The target is an archaeal type II toxin-antitoxin system toxin of the RelE/ParE family.

Target sequence: MEYNLKPTKFFLQQLDELSDAAAELISKKLKLVKDNPFRNKRIKGHSLFLFRIRFADNKKEKRVIYLVDKPDVKILCILDREKEYRDLQKYLGKLGYL

Starting nanobody, numbered sequentially along the chain: EVQLVESGGGLVQPGGSLTLSCAASGFSVHLYYMAWYRQAPGKKRELVAGISPSLRISYADSVKGRFTISRDNAKNSVYLQMNSLRAEDTAVYYCAARHSSGGDAEEGVPYWGQGTLVTVSS

A model of the two together, with the target as the first chain:
């Protein structure tokens, strides 16, 4: 069972700005998500199947946020641990998921 | 296993056109900064064109207006359309995958193709 990765334009713009090490790590982890998107930690408090991949970029902790909507996995955005988490609700609203 | 396979090189007259193709396996081209480099005999390998995950495109000054890089995510492939070819375009052309939009340098490029020869001669 293999999912289709659907990265958003916003995620791809954020990916352009990451260090080579972080981009390589994310690429490898997304390959595993394609095979089984449920292995990562689910973000609770939403009716949606939202998940996160934790990683560090130059010692700053960040998250890749993705949505499972079979047969697709939509790669939504990258958030900083503290600052960007507060904006998740706002971003989901803009995309029409709330 | 990661693999990049170039094709489309050959002999062409000045003013002619060629399309180079790079088929990738083992990774998704749309998650990498994909690039074409070239190396003429006795010269350093130089960046020709690059395309970022978000489709930001860059070209070396010597090829602007003549070459076009493109990407087909469904075929997991990258292309270089070369028009108005000149003798100085003669080189081995290499497909490369880089992780970010770093500089022009070839250092830190994790994946290279085997190269395809382009000869521009009358």
């Amino acid at each position: 069972m293999e999912y289709n990765l659907k990265p958003t334009k916003f995620f791809l713009q954020q990916l352009d700005e990451l260090s080579d090490a972080a981009a390589e790590l994310i690429s490898k982890k997304l390959k595993l998500v394609k095979d089984n998107p449920f292995r990562n930690k689910r973000i609770k408090g939403h009716s949606l199947f939202l998940f996160r991949i934790r990683f560090a970029d130059n010692k700053k902790e960040k998250r890749v946020i993705y949505l499972v909507d079979k047969p697709d996995v939509k790669i939504l955005c990258i958030l900083d641990r503290e600052k960007e988490y507060r904006d998740l609700q706002k971003y989901l609203g803009k995309l029409g998921y709330l | 296993e990661v693999q990049l396979v170039e094709s489309g090189g050959g002999l062409v007259q000045p003013g002619g056109s060629l399309t180079l193709s790079c088929a990738a396996s083992g990774f998704s081209v749309h998650l990498y900064y994909m690039a074409w480099y070239r190396q003429a005999p006795g010269k350093k390998r130089e960046l020709v064109a690059g395309i970022s995950p978000s489709l930001r495109i860059s070209y070396a000054d010597s090829v602007k207006g003549r070459f076009t890089i493109s990407r087909d995510n469904a075929k997991n492939s990258v292309y270089l359309q070369m028009n108005s070819l000149r003798a100085e375009d003669t080189a081995v052309y290499y497909c490369a995958a880089r992780h970010s939009s770093g500089g022009d340098a070839e250092e830190g490029v994790p994946y290279w193709g085997q190269g395809t020869l382009v000869t521009v001669s009358s």

Every structure and binding outcome here is computed, and none is measured.

## Trial 1: P53Y/H99K

Problem: Tighter or looser binding after P53Y/H99K?

Solution: Looser, by prediction. In the starting binder, Pro53 in CDR2 rests against target Leu15, while His99 in CDR3 lies against target Asp20 and Glu24 and hydrogen-bonds to the latter. The variant cannot be placed reliably on the target, and the two mutations' effects cannot be separated. The start remains the parent sequence, the best design so far.

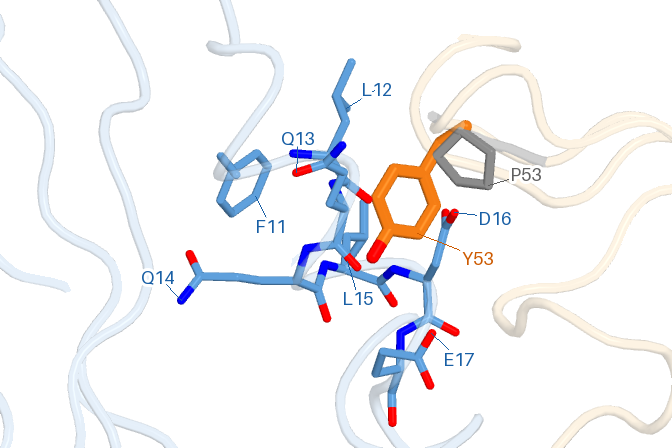
P53Y overlaid on the parent's pose near target Leu12, Leu15 and Asp16, with the old side chain gray, the new one orange and target residues blue. Dashes in these pictures mark polar contacts in a single prediction; a bond that most other predictions lack is treated as absent in the text.

## Trial 2: S52R

Problem: After S52R, how well does this binder bind?

Solution: Less well than before, the prediction says. Binder Ser52 in CDR2 hydrogen-bonds to target Asp16. Arginine could in principle pair with that acid, but no trustworthy complex emerges to show what it does here. The parent sequence stands.

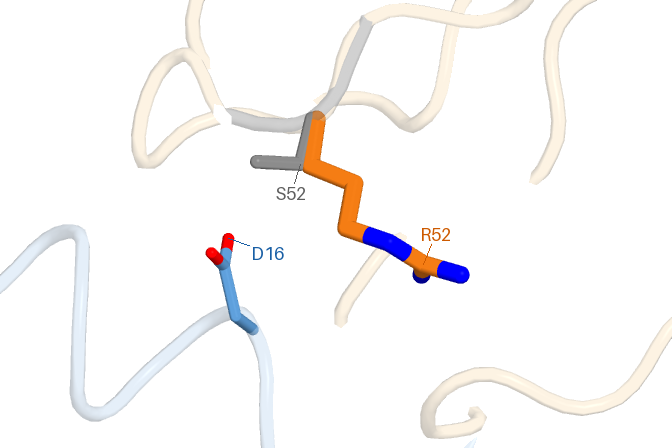
S52R overlaid on the parent's pose beside target Asp16.

## Trial 3: P110K

Problem: After P110K, does the binder bind the target more or less avidly?

Solution: Far more avidly, as modelled. Binder Pro110 in CDR3 has no consistent contact with the target, whereas lysine just reaches target Glu24. Binder Ser101 meanwhile loses its hydrogen bond to the backbone of target Asp16. A positive charge plausibly suits this acidic patch, though so faint a contact hardly explains so large a gain. P110K joins the parent sequence.

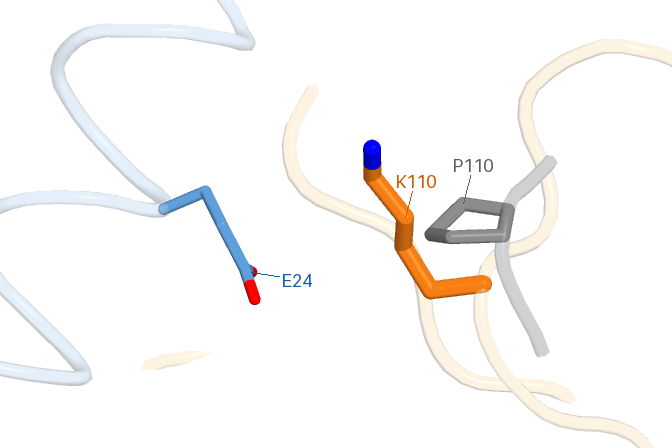
P110K beside target Glu24.

## Trial 4: Y32N

Problem: Tighter or looser binding after Y32N?

Solution: Predicted binding is looser. Binder Tyr32 in CDR1 lies against Ser27 on a target helix, which the shorter asparagine only grazes. Binder Pro53 also loses contact with target Leu12, and binder His99 with target Ala23. The aromatic ring may help seat the neighbouring loops, and Tyr32 stays.

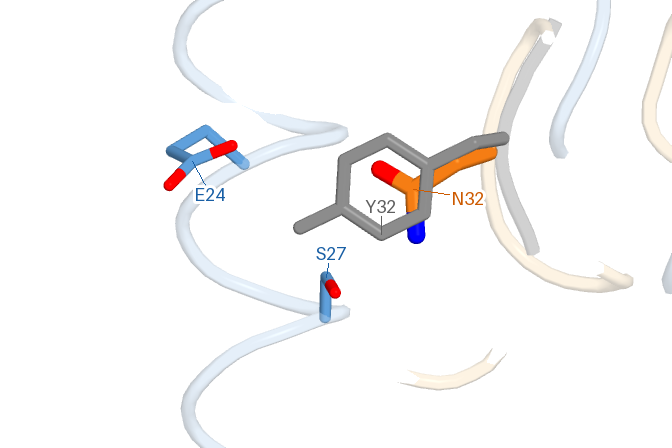
Y32N with target Glu24 and Ser27.

## Trial 5: S52R/R56K

Problem: After S52R/R56K in CDR2, how well does this binder bind?

Solution: It is expected to bind better than before. Binder Arg52 packs against target Asp16 in place of serine's hydrogen bond. Binder Arg56 only brushes that aspartate in the parent, and Lys56 has no lasting contact. In CDR3, Ser100 gains packing against target Asp16 and gives up a backbone hydrogen bond to target Asp20, which binder Ser101 now hydrogen-bonds. Binder Ser54 loses contact with target Leu12.

Since S52R alone fares worse in trial 2, its effect may depend on Lys56, Lys110 or both. The two mutations enter the parent sequence together, and neither can take sole credit.

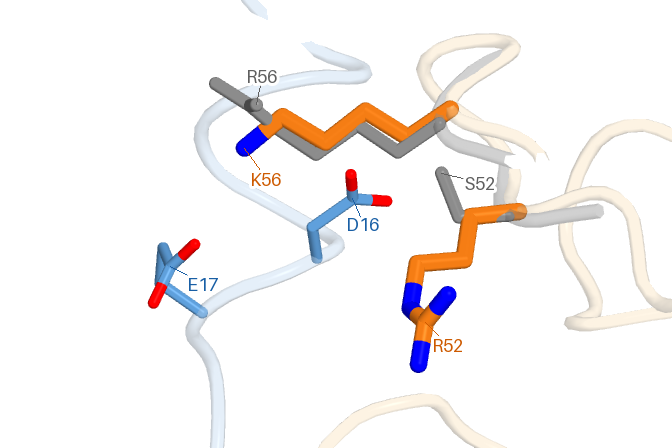
S52R/R56K with target Asp16 and Glu17.

## Trial 6: H30V

Problem: After H30V, does the binder hold the target more or less avidly?

Solution: More avidly, by prediction. Binder His30 in CDR1 sits against Leu5 and Pro7 on a target strand. Valine keeps the Pro7 contact and trades Leu5 for the target's helical Leu12, while binder Leu31 gains contact with target Ser27. A compact hydrophobic side chain seems to suit this nonpolar patch. H30V is carried forward.

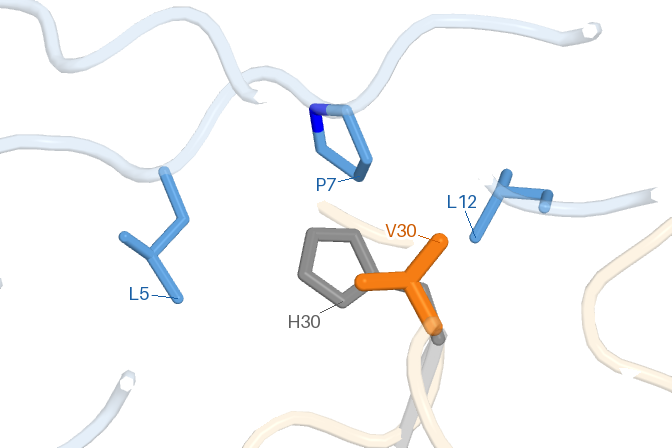
H30V with target Leu5, Pro7 and Leu12.

## Trial 7: S28T

Problem: Tighter or looser binding after S28T?

Solution: Neither, really, in the prediction. At this CDR1 position, serine and threonine both just skim target Leu5 and Lys34. The added methyl group apparently has little to do at the rim of the interface, and the parent sequence keeps Ser28.

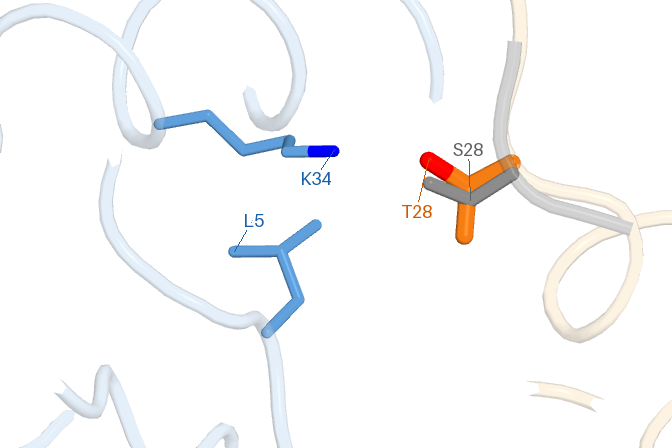
S28T with target Leu5 and Lys34.

## Trial 8: H99R

Problem: After H99R, how well does this binder bind?

Solution: Far less well, as computed. Binder His99 nestles against target Asp20, Ala23 and Glu24, hydrogen-bonding to both the side chain and backbone of Glu24. Arginine abandons Glu24, forming a salt bridge with target Asp20 and hydrogen bonds to the backbone of target Leu15 and Leu18. Binder Arg52 and Ser100 also lose their packing against target Asp16. The new bonds seem a poor exchange for histidine's fit, so His99 stays.

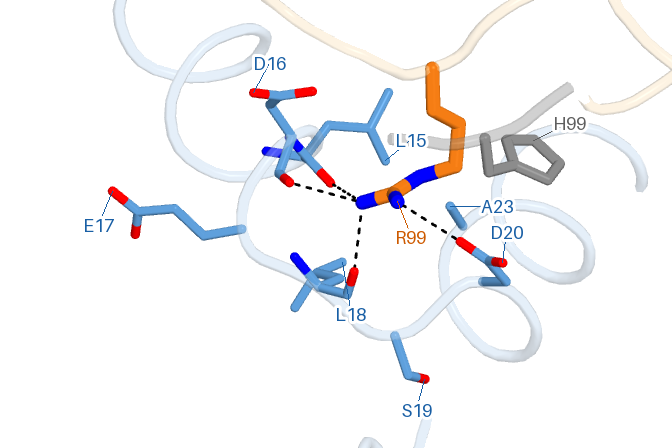
H99R with target Leu15, Leu18, Asp20 and Ala23.

## Trial 9: P53I

Problem: After P53I, is binding more or less avid?

Solution: Much less avid, according to the prediction. Binder Pro53 fits against target Leu12 and Leu15, and with isoleucine there is no dependable bound arrangement. Hydrophobicity alone appears insufficient: proline's compact ring and constrained backbone may be what shapes CDR2 for this spot. The mutation is dropped.

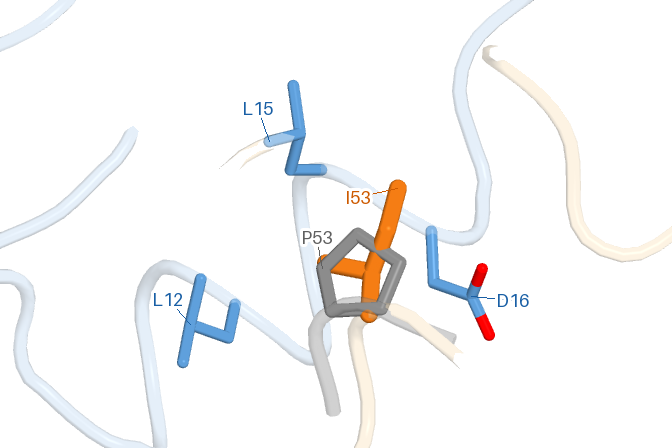
P53I with target Leu12, Leu15 and Asp16.

## Trial 10: S54H

Problem: Tighter or looser binding after S54H?

Solution: Looser, as modelled. Binder Ser54 touches target Gln13 and hydrogen-bonds to target Asp16 through both side chain and backbone. Histidine spreads across target Lys9, Leu12 and Gln13 but forfeits those bonds. Binder Pro53 replaces Arg52 against target Asp16, and binder Gly26 loses its backbone hydrogen bond to target Lys31. Broader packing apparently cannot replace a well-placed hydroxyl, and Ser54 stays.

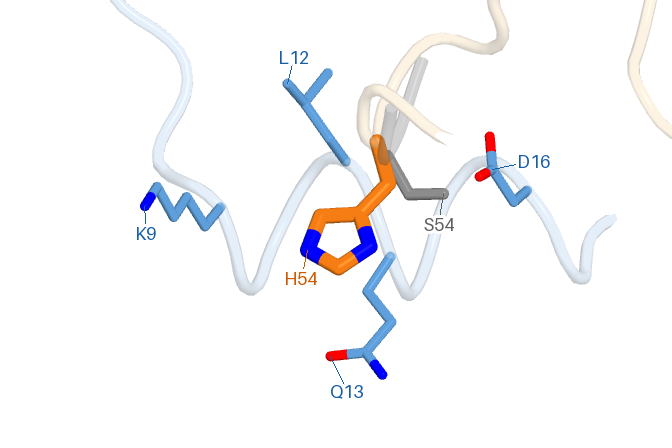
S54H with target Lys9, Leu12, Gln13 and Asp16.

## Trial 11: P53V/H99Y

Problem: After P53V/H99Y, how well does this binder bind?

Solution: It is predicted to bind far less well. The pair removes both the proline that meets target Leu12 and Leu15 and the histidine that hydrogen-bonds to target Glu24. The variant's placement is too uncertain to reveal new contacts, and either mutation could be responsible. Neither is kept.

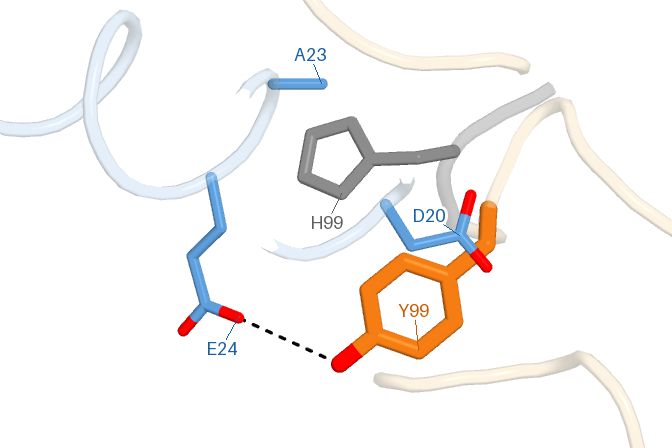
H99Y with target Asp20, Ala23 and Glu24.

## Trial 12: S54N/K110N

Problem: After S54N/K110N, does the binder bind more or less avidly?

Solution: Far less avidly, by computation. The binder gives up the serine that bonds to target Asp16 and the lysine that now lies against target Glu24. No reliable complex shows what the asparagines do. Losing the positive charge may matter, given trial 3, but this pair does not isolate it. The parent sequence is unchanged.

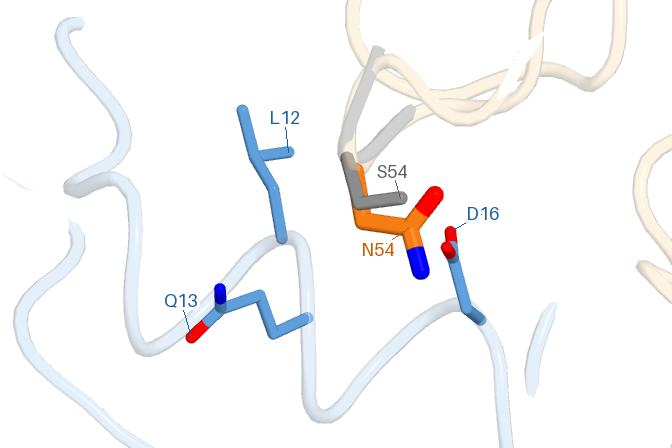
S54N overlaid on the parent's pose near target Leu12, Gln13 and Asp16.

## Trial 13: G26D/P53W

Problem: Tighter or looser binding after G26D/P53W?

Solution: Much looser, the prediction says. Binder Gly26 in CDR1 hydrogen-bonds through its backbone to target Lys31, and binder Pro53 meets target Leu12 and Leu15. Aspartate might restrict a backbone that glycine leaves free, and tryptophan might crowd the leucines, but without a credible pose both ideas are guesses. The pair is discarded.

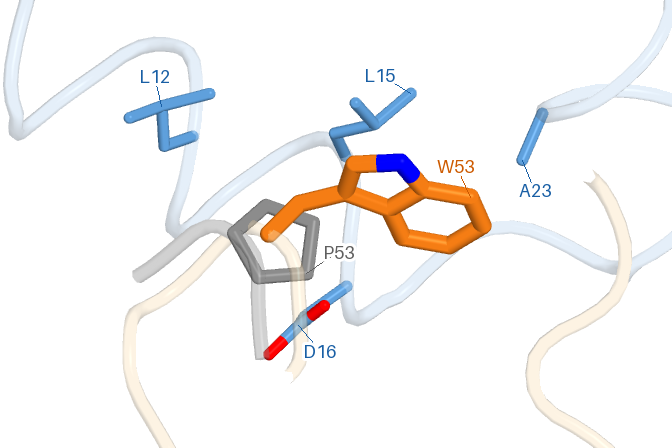
P53W with target Leu12, Leu15, Asp16 and Ala23.

## Trial 14: L31S/P53F

Problem: After L31S/P53F, how well does this binder bind?

Solution: Expected binding is far weaker than before. Binder Leu31 lies against target Leu15, Ser27 and Leu30, sharing Leu15 with binder Pro53. A small polar residue and a large aromatic one plausibly disturb this hydrophobic cluster, though the variant has no convincing placement to confirm it. The parent sequence stands.

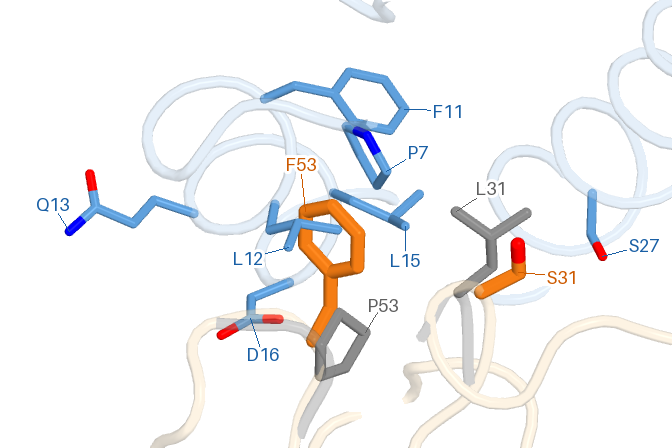
L31S/P53F overlaid on the parent's pose near target Phe11, Leu12, Leu15 and Ser27.

## Trial 15: S101R/G102I

Problem: After S101R/G102I in CDR3, is the target bound more or less avidly?

Solution: Much less avidly, as predicted. Binder Ser101 hydrogen-bonds to the target backbone at Leu18 and Asp20, and to the Asp20 side chain. Arginine instead bonds to the backbone of target Leu15, holding Asp20 through packing and its own backbone. Binder Gly102 grazes target Asp20, while isoleucine finds no stable contact.

Binder Lys110 gains a salt bridge with target Glu24 but nears the like-charged target Lys28. Binder His99 loses its contact with target Ala23 and its bond to the Glu24 side chain, and binder Pro53 replaces Arg52 against target Asp16. The added bulk seems to unsettle the loop, and neither mutation is kept.

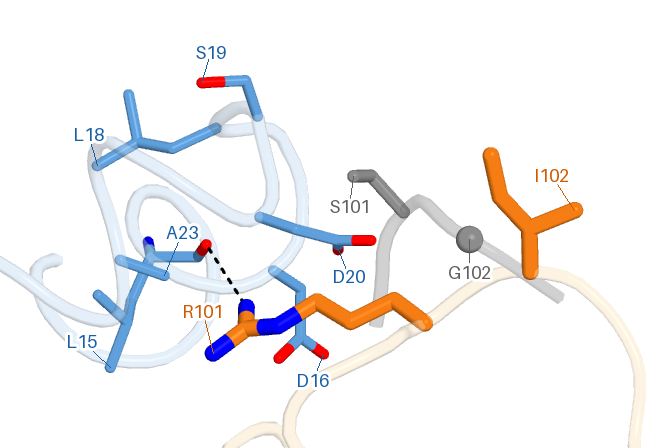
S101R/G102I with target Leu15, Leu18, Asp20 and Ala23.

## Trial 16: L31M

Problem: Tighter or looser binding after L31M?

Solution: Looser, in the computed comparison. Methionine keeps leucine's contacts with target Leu15 and Leu30 and reaches target Phe11, but leaves target Ser27, which also loses its hydrogen bond from binder Tyr32. Branched leucine may fill this space better than a longer, flexible chain. Leu31 stays.

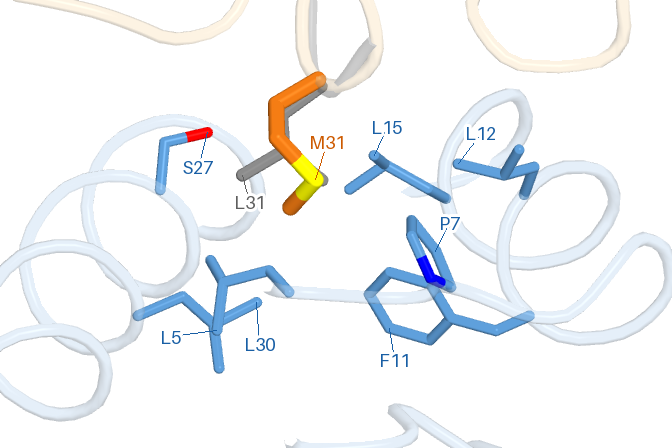
L31M with target Phe11, Leu15, Ser27 and Leu30.

## Trial 17: S54N/S100G

Problem: After S54N/S100G, how well does this binder bind?

Solution: Far less well, by prediction. Binder Asn54 only brushes target Leu12, Gln13 and Asp16, without serine's hydrogen bonds. Binder Ser100 packs against target Asp16, whereas glycine merely skims it and Asp20. Binder Arg52 swaps packing for a salt bridge with Asp16, but binder Gly26 loses its bond to target Lys31 and binder Pro53 leaves target Leu15. The salt bridge apparently cannot offset these losses. Blame cannot be divided, and both serines stay.

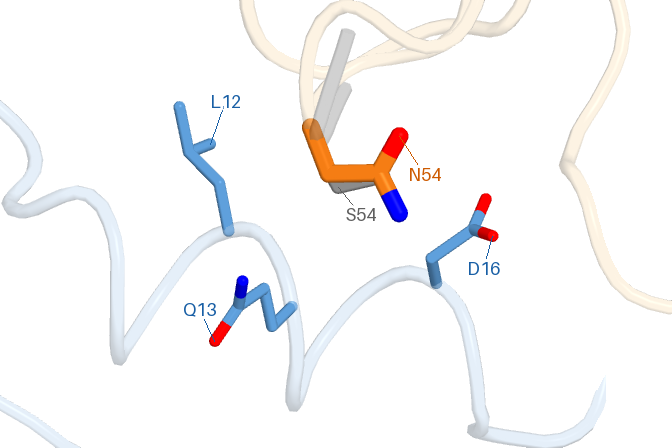
S54N with target Leu12, Gln13 and Asp16.

## Trial 18: H99N

Problem: After H99N, does the binder bind more or less avidly?

Solution: Far less avidly, as modelled. Asparagine retains histidine's packing against target Asp20 but loses target Ala23 and Glu24, hydrogen bonds included. Binder Ser100 gains a bond to the backbone of target Leu15. Both asparagine and arginine let go of Glu24, suggesting that this contact is central to histidine's value. His99 stays.

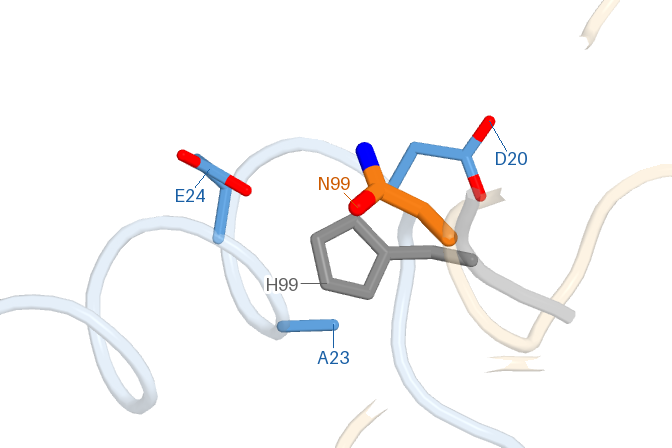
H99N with target Asp20, Ala23 and Glu24.

## What this target wants

The best design carries H30V/S52R/R56K/P110K. It is predicted to bind far better than the start, with a confidently modelled interface.

Final sequence: EVQLVESGGGLVQPGGSLTLSCAASGFSVVLYYMAWYRQAPGKKRELVAGIRPSLKISYADSVKGRFTISRDNAKNSVYLQMNSLRAEDTAVYYCAARHSSGGDAEEGVKYWGQGTLVTVSS

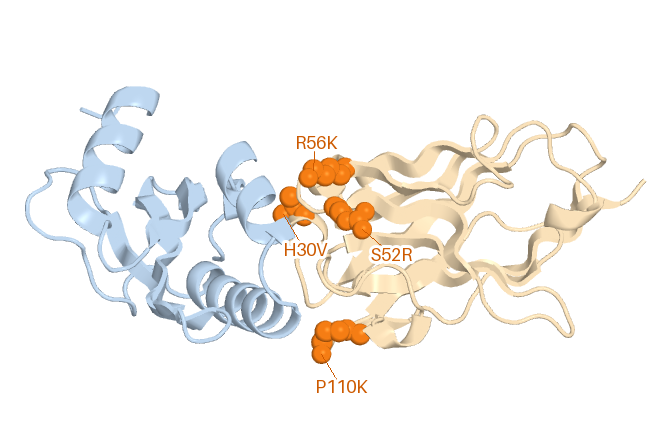
The whole final complex, with the target pale blue, the binder pale orange and the H30V/S52R/R56K/P110K side chains as orange spheres.

The predictions favor closely fitting hydrophobic side chains over the target's Pro7, Leu12, Leu15 and Leu30: valine at binder position 30, leucine at 31 and proline at 53. Every variant lacking that proline fares worse, although only P53I tests it alone. Alongside them, binder Tyr32 supplies a ring and hydroxyl for target Ser27, and the backbone of binder Gly26 bonds to target Lys31.

For the target's acidic Asp16, Asp20 and Glu24, the predictions favor precisely placed polar groups. The binder does best with serine at 54, histidine at 99, lysine at 110 and, on evidence from paired mutations, its small native residues at 100 to 102. Binder Arg52 is favored only in the company of Lys56 and Lys110, while position 28 accepts serine or threonine.

The predictions argue against added bulk at binder positions 53 and 54, against replacing His99, and against adding arginine simply because an acid is near. On this surface, variants that gain a salt bridge while shedding established packing and hydrogen bonds are predicted to bind much more weakly.